Scientist: The surface this nanobody covers is a largely helical patch of leucines and valines, bordered by acidic side chains. It belongs to a carrier domain-containing protein from Eubacterium sp. AF36-5BH.

The target sequence is: MRRENAVDIKEGVIECIETIISEIVSGIVVDENTLISREIGIDSLGIVSLVLELEDKFEIDLDDYLADIRSCKDVKTLIEVVTKAKNS

The starting nanobody is: QVQLQESGGGLVQPGGSLRLSCAASGSTFSDFRLGWYRQAPGKQRELVAAILKRLFAEYADSVKGRFTISRDNAKNTVYLQMNSLKPEDTAVYYCTAREKRRGGRYWGQGTQVTVSS

Backbone model:
Amino acid sequence: MRRENAVDIKEGVIECIETIISEIVSGIVVDENTLISREIGIDSLGIVSLVLELEDKFEIDLDDYLADIRSCKDVKTLIEVVTKAKNS
Amino acid sequence: QVQLQESGGGLVQPGGSLRLSCAASGSTFSDFRLGWYRQAPGKQRELVAAILKRLFAEYADSVKGRFTISRDNAKNTVYLQMNSLKPEDTAVYYCTAREKRRGGRYWGQGTQVTVSS
Repeated sequence: MRRENAVDIKEGVIECIETIISEIVSGIVVDENTLISREIGIDSLGIVSLVLELEDKFEIDLDDYLADIRSCKDVKTLIEVVTKAKNS
Repeated sequence: QVQLQESGGGLVQPGGSLRLSCAASGSTFSDFRLGWYRQAPGKQRELVAAILKRLFAEYADSVKGRFTISRDNAKNTVYLQMNSLKPEDTAVYYCTAREKRRGGRYWGQGTQVTVSS
């Protein structure tokens, strides 16, 4: 049986980001090209919150990926990191 | 099955310090992400500090430089050292533990911190 595909991971990552920013900013459409930055309300604690949301959403351990996640520039890169973590 | 017990809250004057402790029973903290949230009356619960692993801690801007989260895995305890307290820090503080890989999240009962002269 195949694992859940990349579309479900993409949608889940976007939902996690939307959860984090919903209290801070409005009117932002999040997609793969969205930059992960303070401009959308994601500061250093926001990155930690995002890790927690991702681990909860996908039931994964991101210990080996924390530095990679902290350095992600955009949502597309974050999706790639989460995909690697799910497959490991 | 994991139970979290907070302690260390209380009444303190502005500029004072408190150290919150949260002890776990029923499992070991080594497999958990740990954090502290707070909730002031009429406000949403907000994340204040989290420690993902030994050297990976972050803080809300409003407490950065004043609060320090730490963990002692041997004692199954997470701490929040709170210095230079301000009236706006008044809230119920909750420790949380989230189990890696299983999505389980656990909350303590909360401990009141009141900063008032």

How do they meet?

Colleague: All structures and outcomes here are computed predictions, with no experiment to confirm them. Numbering is sequential along each chain, not by an antibody scheme. In CDR2, binder L52, F56 and E58 cover the patch around target L45, V48 and L66. In CDR1, binder R33 forms salt bridges with target E55, D61 and D63, and CDR3 runs along the same acidic border. Each variant is compared with the parent sequence, the best design so far.

Scientist: What does R105→L do in CDR3?

Colleague: Binder R105 has no lasting contact with the target. The variant is predicted to bind better and becomes the parent sequence. The leucine has no steady partner either, and binder R98 loses its salt bridge to target D56, so the contacts don't explain the gain.

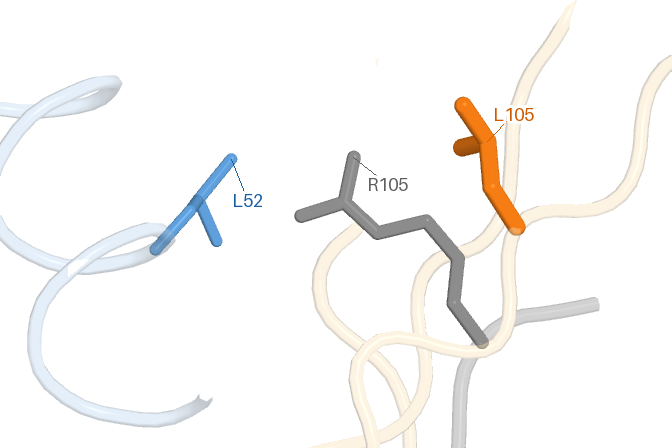
R105→L near target L52, with the old side chain gray, the new one orange and the target blue. Only one of the repeated predictions is pictured each time, with dashes for its possible hydrogen bonds; the discussion ignores those that don't recur across predictions.

Scientist: And R33→K/R101→G?

Colleague: Besides its salt bridges, binder R33 rests against target L52, while R101 in CDR3 lies on target E59 and I60. Predicted affinity decreases sharply, and the parent sequence stays. No reliable binding arrangement emerges. Lysine keeps the charge but may not span several carboxylates as arginine's broad guanidinium group does, though the two replacements aren't separated here.

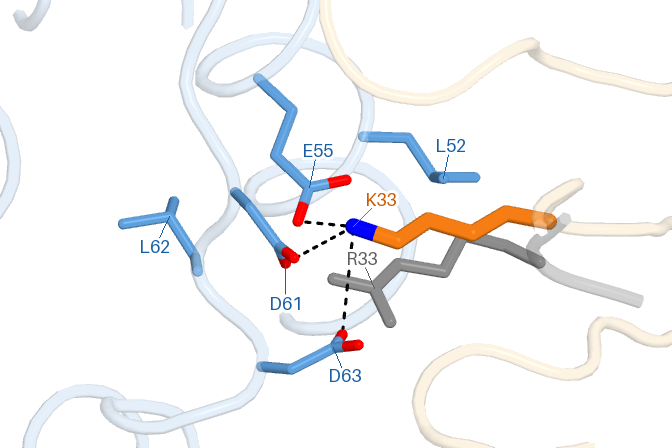
R33→K with target L52, E55, D61 and D63.

Scientist: What about F56→Y/R102→G?

Colleague: Binder F56 lies against target L66 and R70, and R102 grazes target D56 and E59. Predicted binding is improved, and both replacements are kept. Y56 also reaches target V48, while G102 stays peripheral. Binder L52 and K100 gain contact with target L52 and D61 respectively, and the R101 backbone hydrogen-bonds to that of target I60. Binder K53 loses a hydrogen bond to target D63, and E58 its salt bridge to target R70. Wider aromatic coverage or a more pliable CDR3 could outweigh those losses.

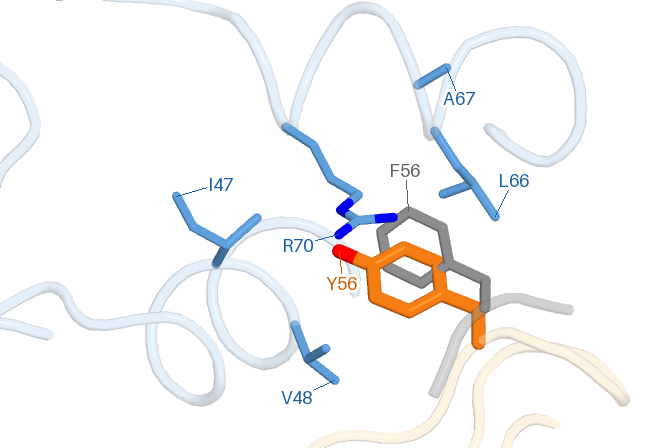
F56→Y with target V48, L66 and R70.

Scientist: How does R33→S/L52→K fare?

Colleague: Binder R33 holds the acidic cluster, and binder L52 sits among target V48, V51, L52 and L66. The pair is predicted to be very damaging and is dropped. The nanobody cannot be placed with confidence. Plausibly both hurt, since serine cannot form salt bridges and lysine brings charge onto a hydrophobic patch.

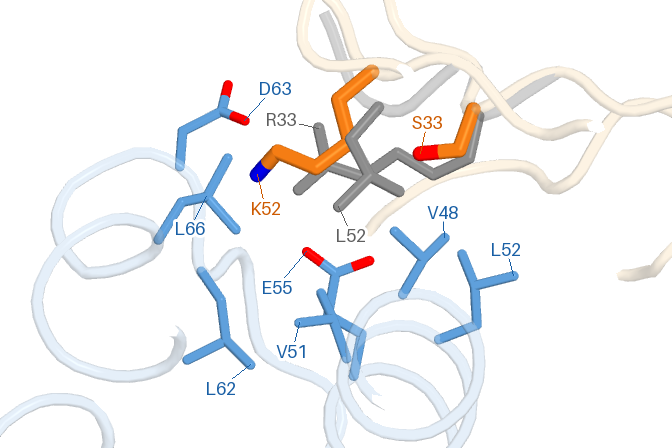
R33→S/L52→K overlaid on the parent sequence's pose, with target V48, V51, E55, D63 and L66.

Scientist: What happens with R54→V/G104→P?

Colleague: Neither binder R54 in CDR2 nor G104 in CDR3 touches the target consistently. Predicted affinity increases, and both carry forward. The new residues also lack steady partners, but binder R98 gains contact with target D56, the G103 backbone hydrogen-bonds to that aspartate, and K100 settles against target D63. Binder L52 and R98 lose contact with target L52, and R101 loses its backbone bond to target I60. Proline may stiffen CDR3 in a useful shape, although valine's share is unknown.

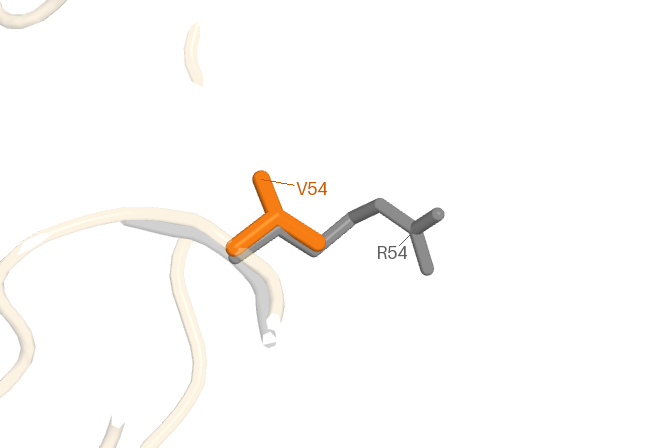
R54→V, with no target residue near enough to draw.

Scientist: And R101→G/G102→R?

Colleague: Binder R101 hydrogen-bonds to the backbone of target E59 and lies along I60 and D61, while G102 skims target E55 and D56. This variant is predicted to bind worse and is set aside. G101 makes a backbone bond with target I60, and R98 bonds to the backbone of target L52, but R102 finds no steady partner and G103 loses its bond to target D56. Moving the arginine may distort the turn.

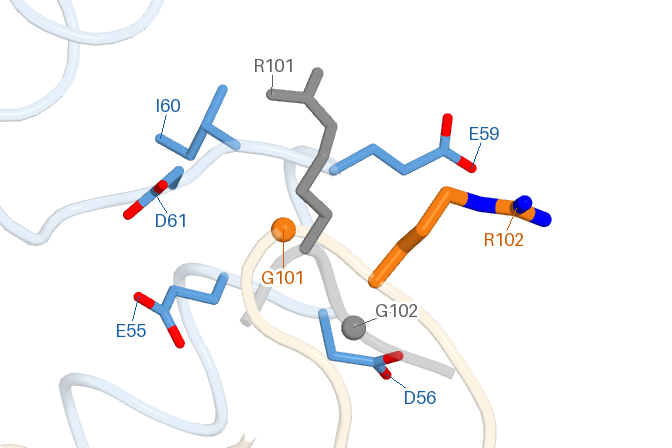
R101→G/G102→R with target E55, D56, E59, I60 and D61.

Scientist: What does K100→Y do?

Colleague: Binder K100 lies against target D61 and D63, forming a salt bridge with the latter. Predicted binding is greatly reduced, so lysine stays. There is no dependable model of the complex, but this acidic loop probably needs a positive partner, which a neutral ring cannot supply.

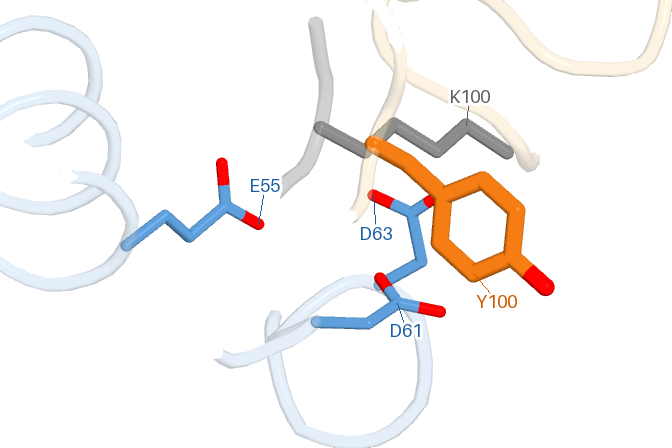
K100→Y with target E55, D61 and D63.

Scientist: And E58→H, in CDR2?

Colleague: Binder E58 hydrogen-bonds to target S44 and lies across S44, L45 and V48. The replacement is predicted to be very harmful and is not kept. The binding geometry becomes uncertain. A rigid imidazole may be unable to combine glutamate's packing with its hydrogen bond.

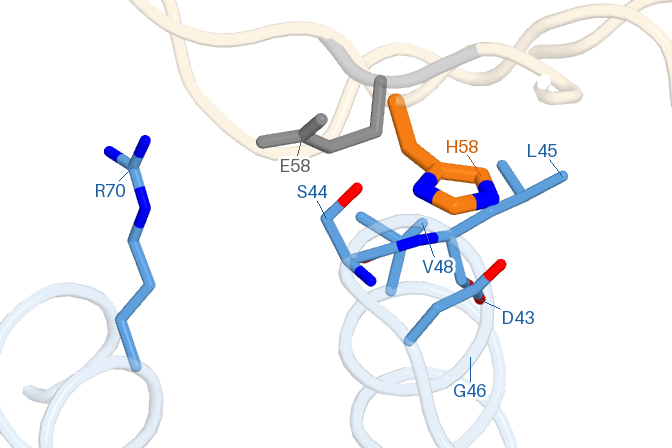
E58→H overlaid on the parent sequence's pose, with target S44, L45 and V48.

Scientist: What about A50→R/Y56→W/R101→S?

Colleague: Binder A50 brushes target L45 and V48, Y56 covers target V48, L66 and R70, and R101 follows target E59 to D61. The variant is predicted to bind far worse and is discarded. No convincing complex forms in the model. A large charged arginine beside the hydrophobic patch is one suspect, but no replacement is isolated.

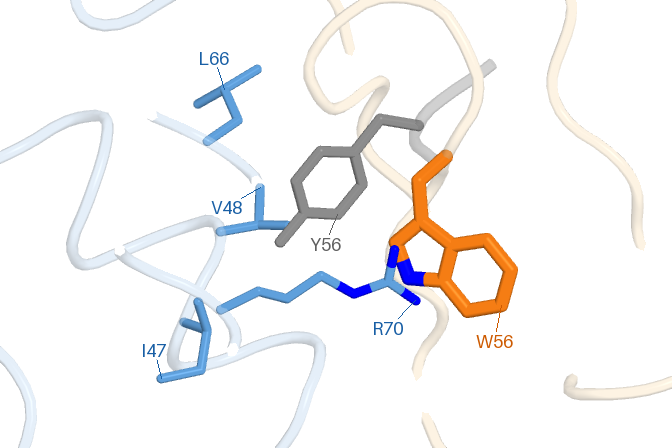
Y56→W overlaid on the parent sequence's pose, with target V48, L66 and R70.

Scientist: And A50→V/L52→I/Y56→S?

Colleague: All three binder residues face target V48, with L52 also touching target V51 and L66. Predicted affinity decreases steeply, leaving the parent sequence in place. The new contacts are too uncertain to read. Losing the aromatic ring may uncover the patch, or two beta-branched side chains may fit poorly together.

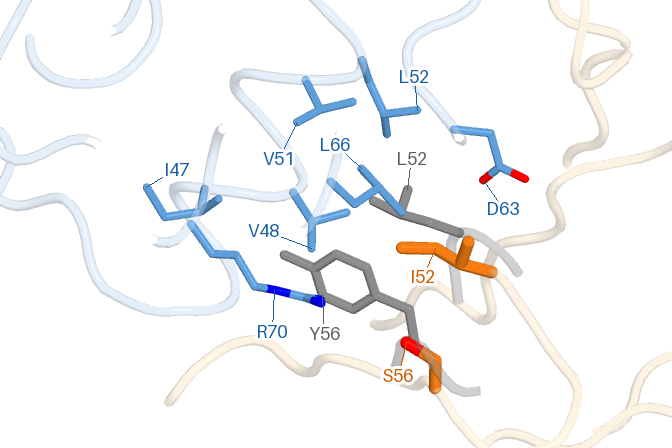
L52→I/Y56→S with target V48, V51, L66 and R70.

Scientist: What does R33→Y do alone?

Colleague: Binder R33 touches target L52 and pairs with E55, D61 and D63. Tyrosine is predicted to be highly damaging, so arginine remains. Y33 still meets target L52 and hydrogen-bonds to E55, but the salt bridges vanish. Binder K53 and R101 gain hydrogen bonds, while Y56 leaves target V48 and R98 leaves target D56. Packing and neutral hydrogen bonds apparently cannot substitute for charge pairing here.

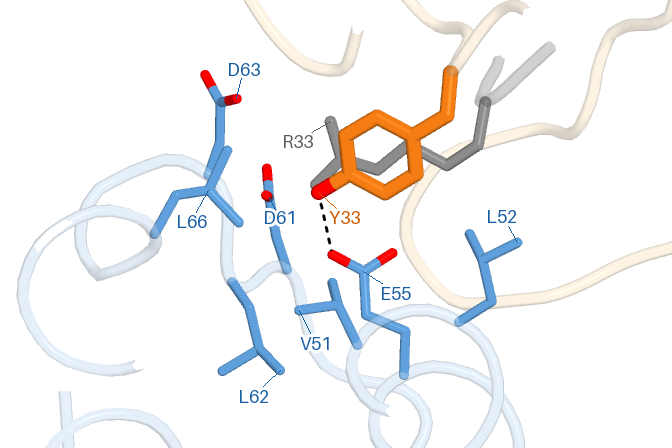
R33→Y with target L52, E55, D61 and D63.

Scientist: How about E58→Q/R101→M?

Colleague: Binder E58 hydrogen-bonds to target S44, and R101 to the backbone of target E59. Predicted binding is reduced, and neither is kept. Q58 preserves glutamate's contacts, while M101 lies along target E59, I60 and D61 without the hydrogen bond. That lost bond or either lost charge could be responsible.

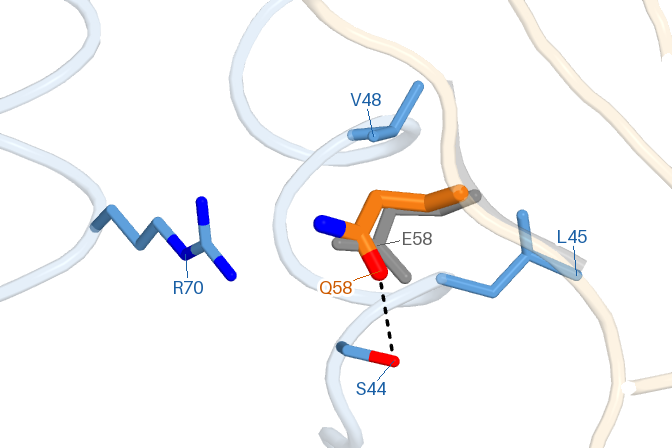
E58→Q with target S44, L45, V48 and R70.

Scientist: What happens with A50→V/E99→R/R101→G?

Colleague: Binder A50 only just reaches target L45 and V48, E99 has no steady partner, and R101 runs along target E59 to D61. The combination is predicted to be advantageous and becomes the parent sequence. V50 now sits against target L45 and V48, G101 bonds backbone to backbone with target I60, and R99 makes no lasting contact. Valine may fill a gap, and R99 may restore the positive charge lost at 101, but the credit cannot be divided.

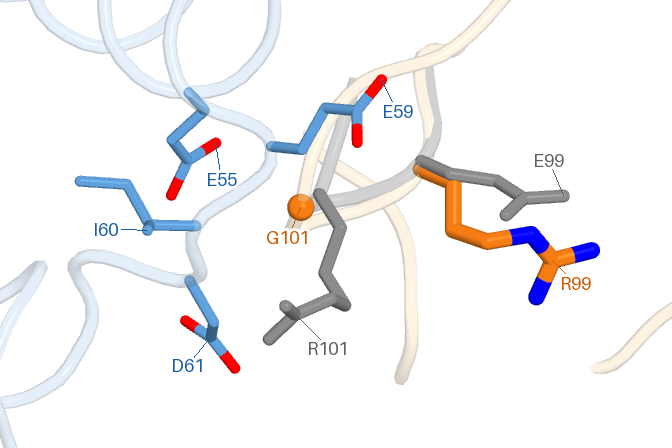
E99→R/R101→G with target E55, E59, I60 and D61.

Scientist: And Y56→E/E58→D?

Colleague: Binder Y56 covers target V48, L66 and R70, and E58 bonds to target S44. The variant is predicted to bind much worse and is dropped. Both new residues form salt bridges with target R70, but the ring's packing and the S44 bond disappear, and binder L52 loses target V51. Charge pairs with R70 seem a poor trade for that coverage.

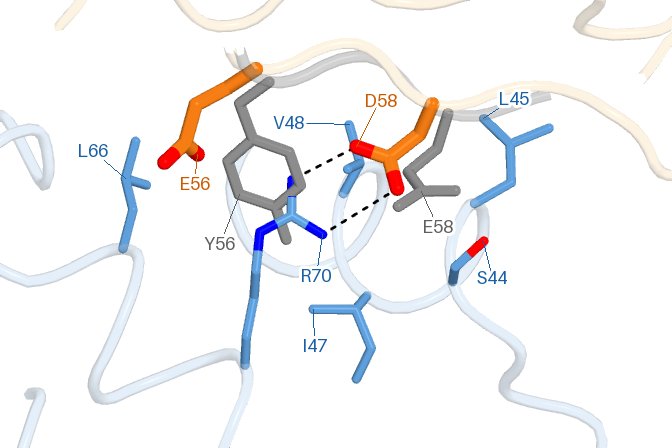
Y56→E/E58→D with target S44, V48, L66 and R70.

Scientist: What about L52→N/K53→H/G103→E?

Colleague: Binder L52 sits on the hydrophobic patch, K53 leans on target L66, and the G103 backbone bonds to target D56. Predicted binding is severely reduced, and none carries forward. The model settles on no trustworthy arrangement. Polar asparagine may suit the patch poorly, and glutamate may be repelled by target D56, while histidine's part is unclear.

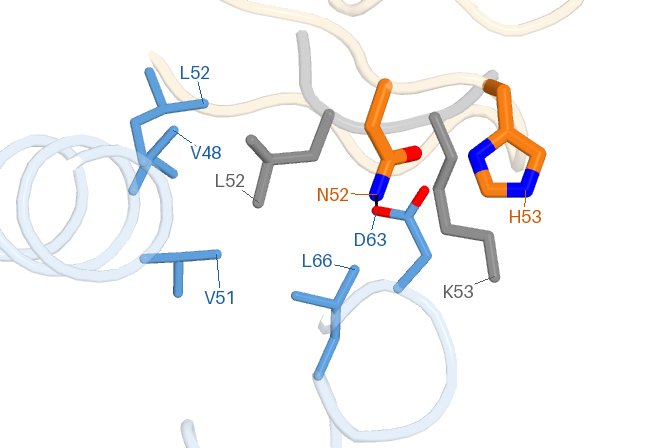
L52→N/K53→H with target V48, V51, D63 and L66.

Scientist: What does G102→R do by itself?

Colleague: Binder G102 lightly touches target E55 and D56. The replacement is predicted to be strongly harmful, so glycine stays. R102 gains a salt bridge with target E59, yet G103 loses its bond to target D56, as in the earlier variant with this replacement. Glycine probably permits a turn worth more than the added charge pair.

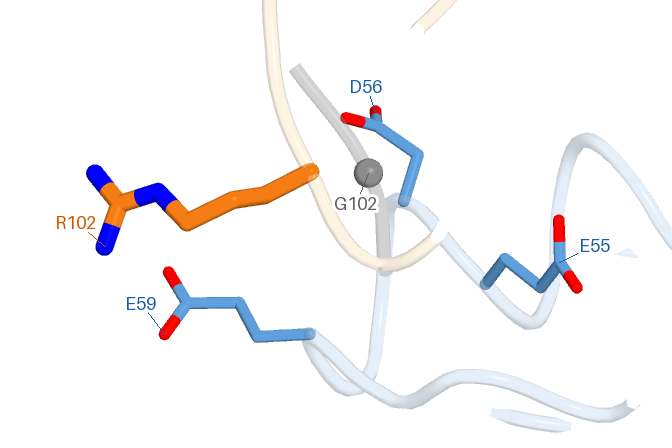
G102→R with target E55, D56 and E59.

Scientist: And L52→W/Y56→K?

Colleague: Binder L52 and Y56 share target V48 and L66, and reach V51 and R70 respectively. Predicted affinity decreases greatly, and the parent sequence stands. W52 keeps leucine's partners, but K56 only grazes target D63 and L66. Binder V50 loses target L45, and E58 trades target S44 for a salt bridge with R70. Tryptophan's bulk or the missing tyrosine may shift CDR2.

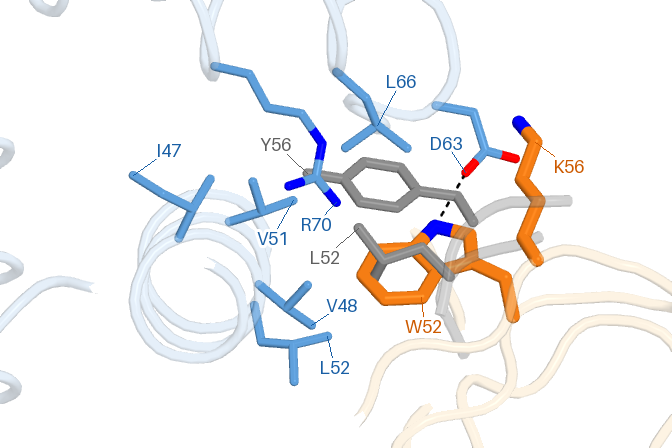
L52→W/Y56→K with target V48, V51, L66 and R70.

Scientist: How does R33→V/E58→T/R98→N fare?

Colleague: Binder R33 pairs with the acidic cluster, E58 bonds to target S44, and R98 rests on target D56. This variant is predicted to bind far worse and is discarded. Its placement is unresolved. Shorter side chains probably fall short at both ends of the interface, though their separate costs are unknown.

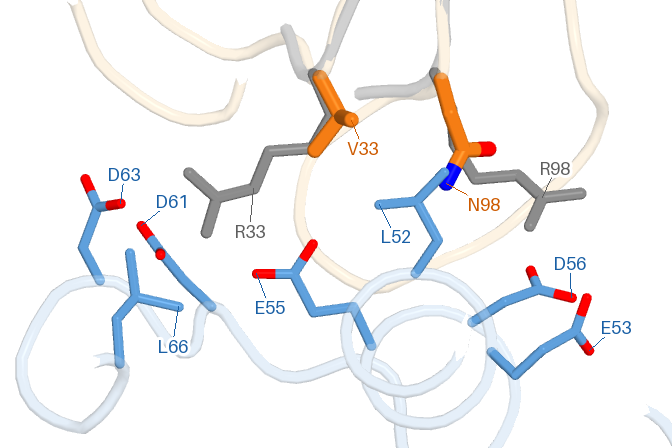
R33→V/R98→N overlaid on the parent sequence's pose, with target E55, D56, D61 and D63.

Scientist: And G101→D?

Colleague: Binder G101 shares a backbone hydrogen bond with target I60. Aspartate is predicted to be very damaging and is not kept. It touches I60 without that bond, while binder R33 loses its salt bridge to target D61 and V50 loses target L45. Repulsion from the acidic loop is a likely cause.

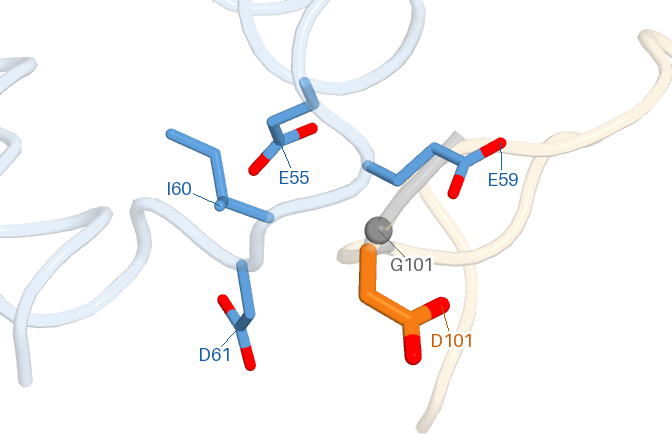
G101→D with target E55, E59, I60 and D61.

Scientist: Which design comes out best overall?

Colleague: The one carrying A50→V/R54→V/F56→Y/E99→R/R101→G/R102→G/G104→P/R105→L. It is predicted to bind far better than the starting nanobody, with a confidently modelled interface.

Its sequence is: QVQLQESGGGLVQPGGSLRLSCAASGSTFSDFRLGWYRQAPGKQRELVAVILKVLYAEYADSVKGRFTISRDNAKNTVYLQMNSLKPEDTAVYYCTARRKGGGPLYWGQGTQVTVSS

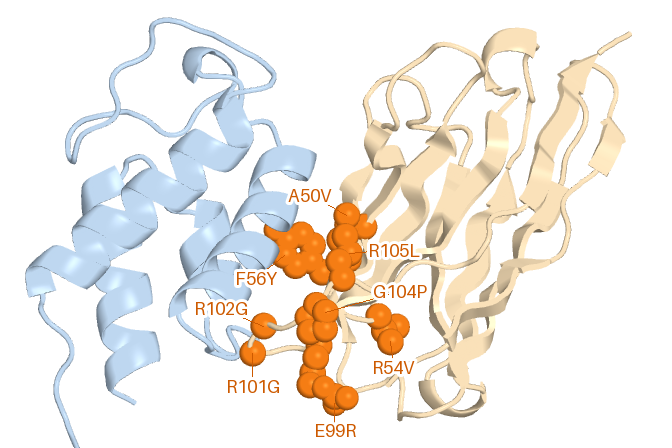
The whole final complex, with the target pale blue, the binder pale orange and side chains that differ from the start as orange spheres.

Scientist: So what does this target want from a binder?

Colleague: The predictions favor close hydrophobic coverage of target L45, V48, V51 and L66, supplied here by binder L47, V50, L52 and an aromatic ring at 56. Beside them, they favor binder E58 reaching target S44. At the acidic border, they favor arginine at binder 33 and lysine at 100, followed by glycines at 101 to 103, where the backbone bonds to target I60 and D56.

They disfavor replacing R33 or K100 with a neutral ring, or putting histidine at 58, an acid at 101 or arginine at 102. Polar or charged replacements at binder 52 and 56 also look unfavorable, though that evidence comes only from combined replacements. An extra salt bridge is not favored when it costs hydrophobic packing or a backbone hydrogen bond.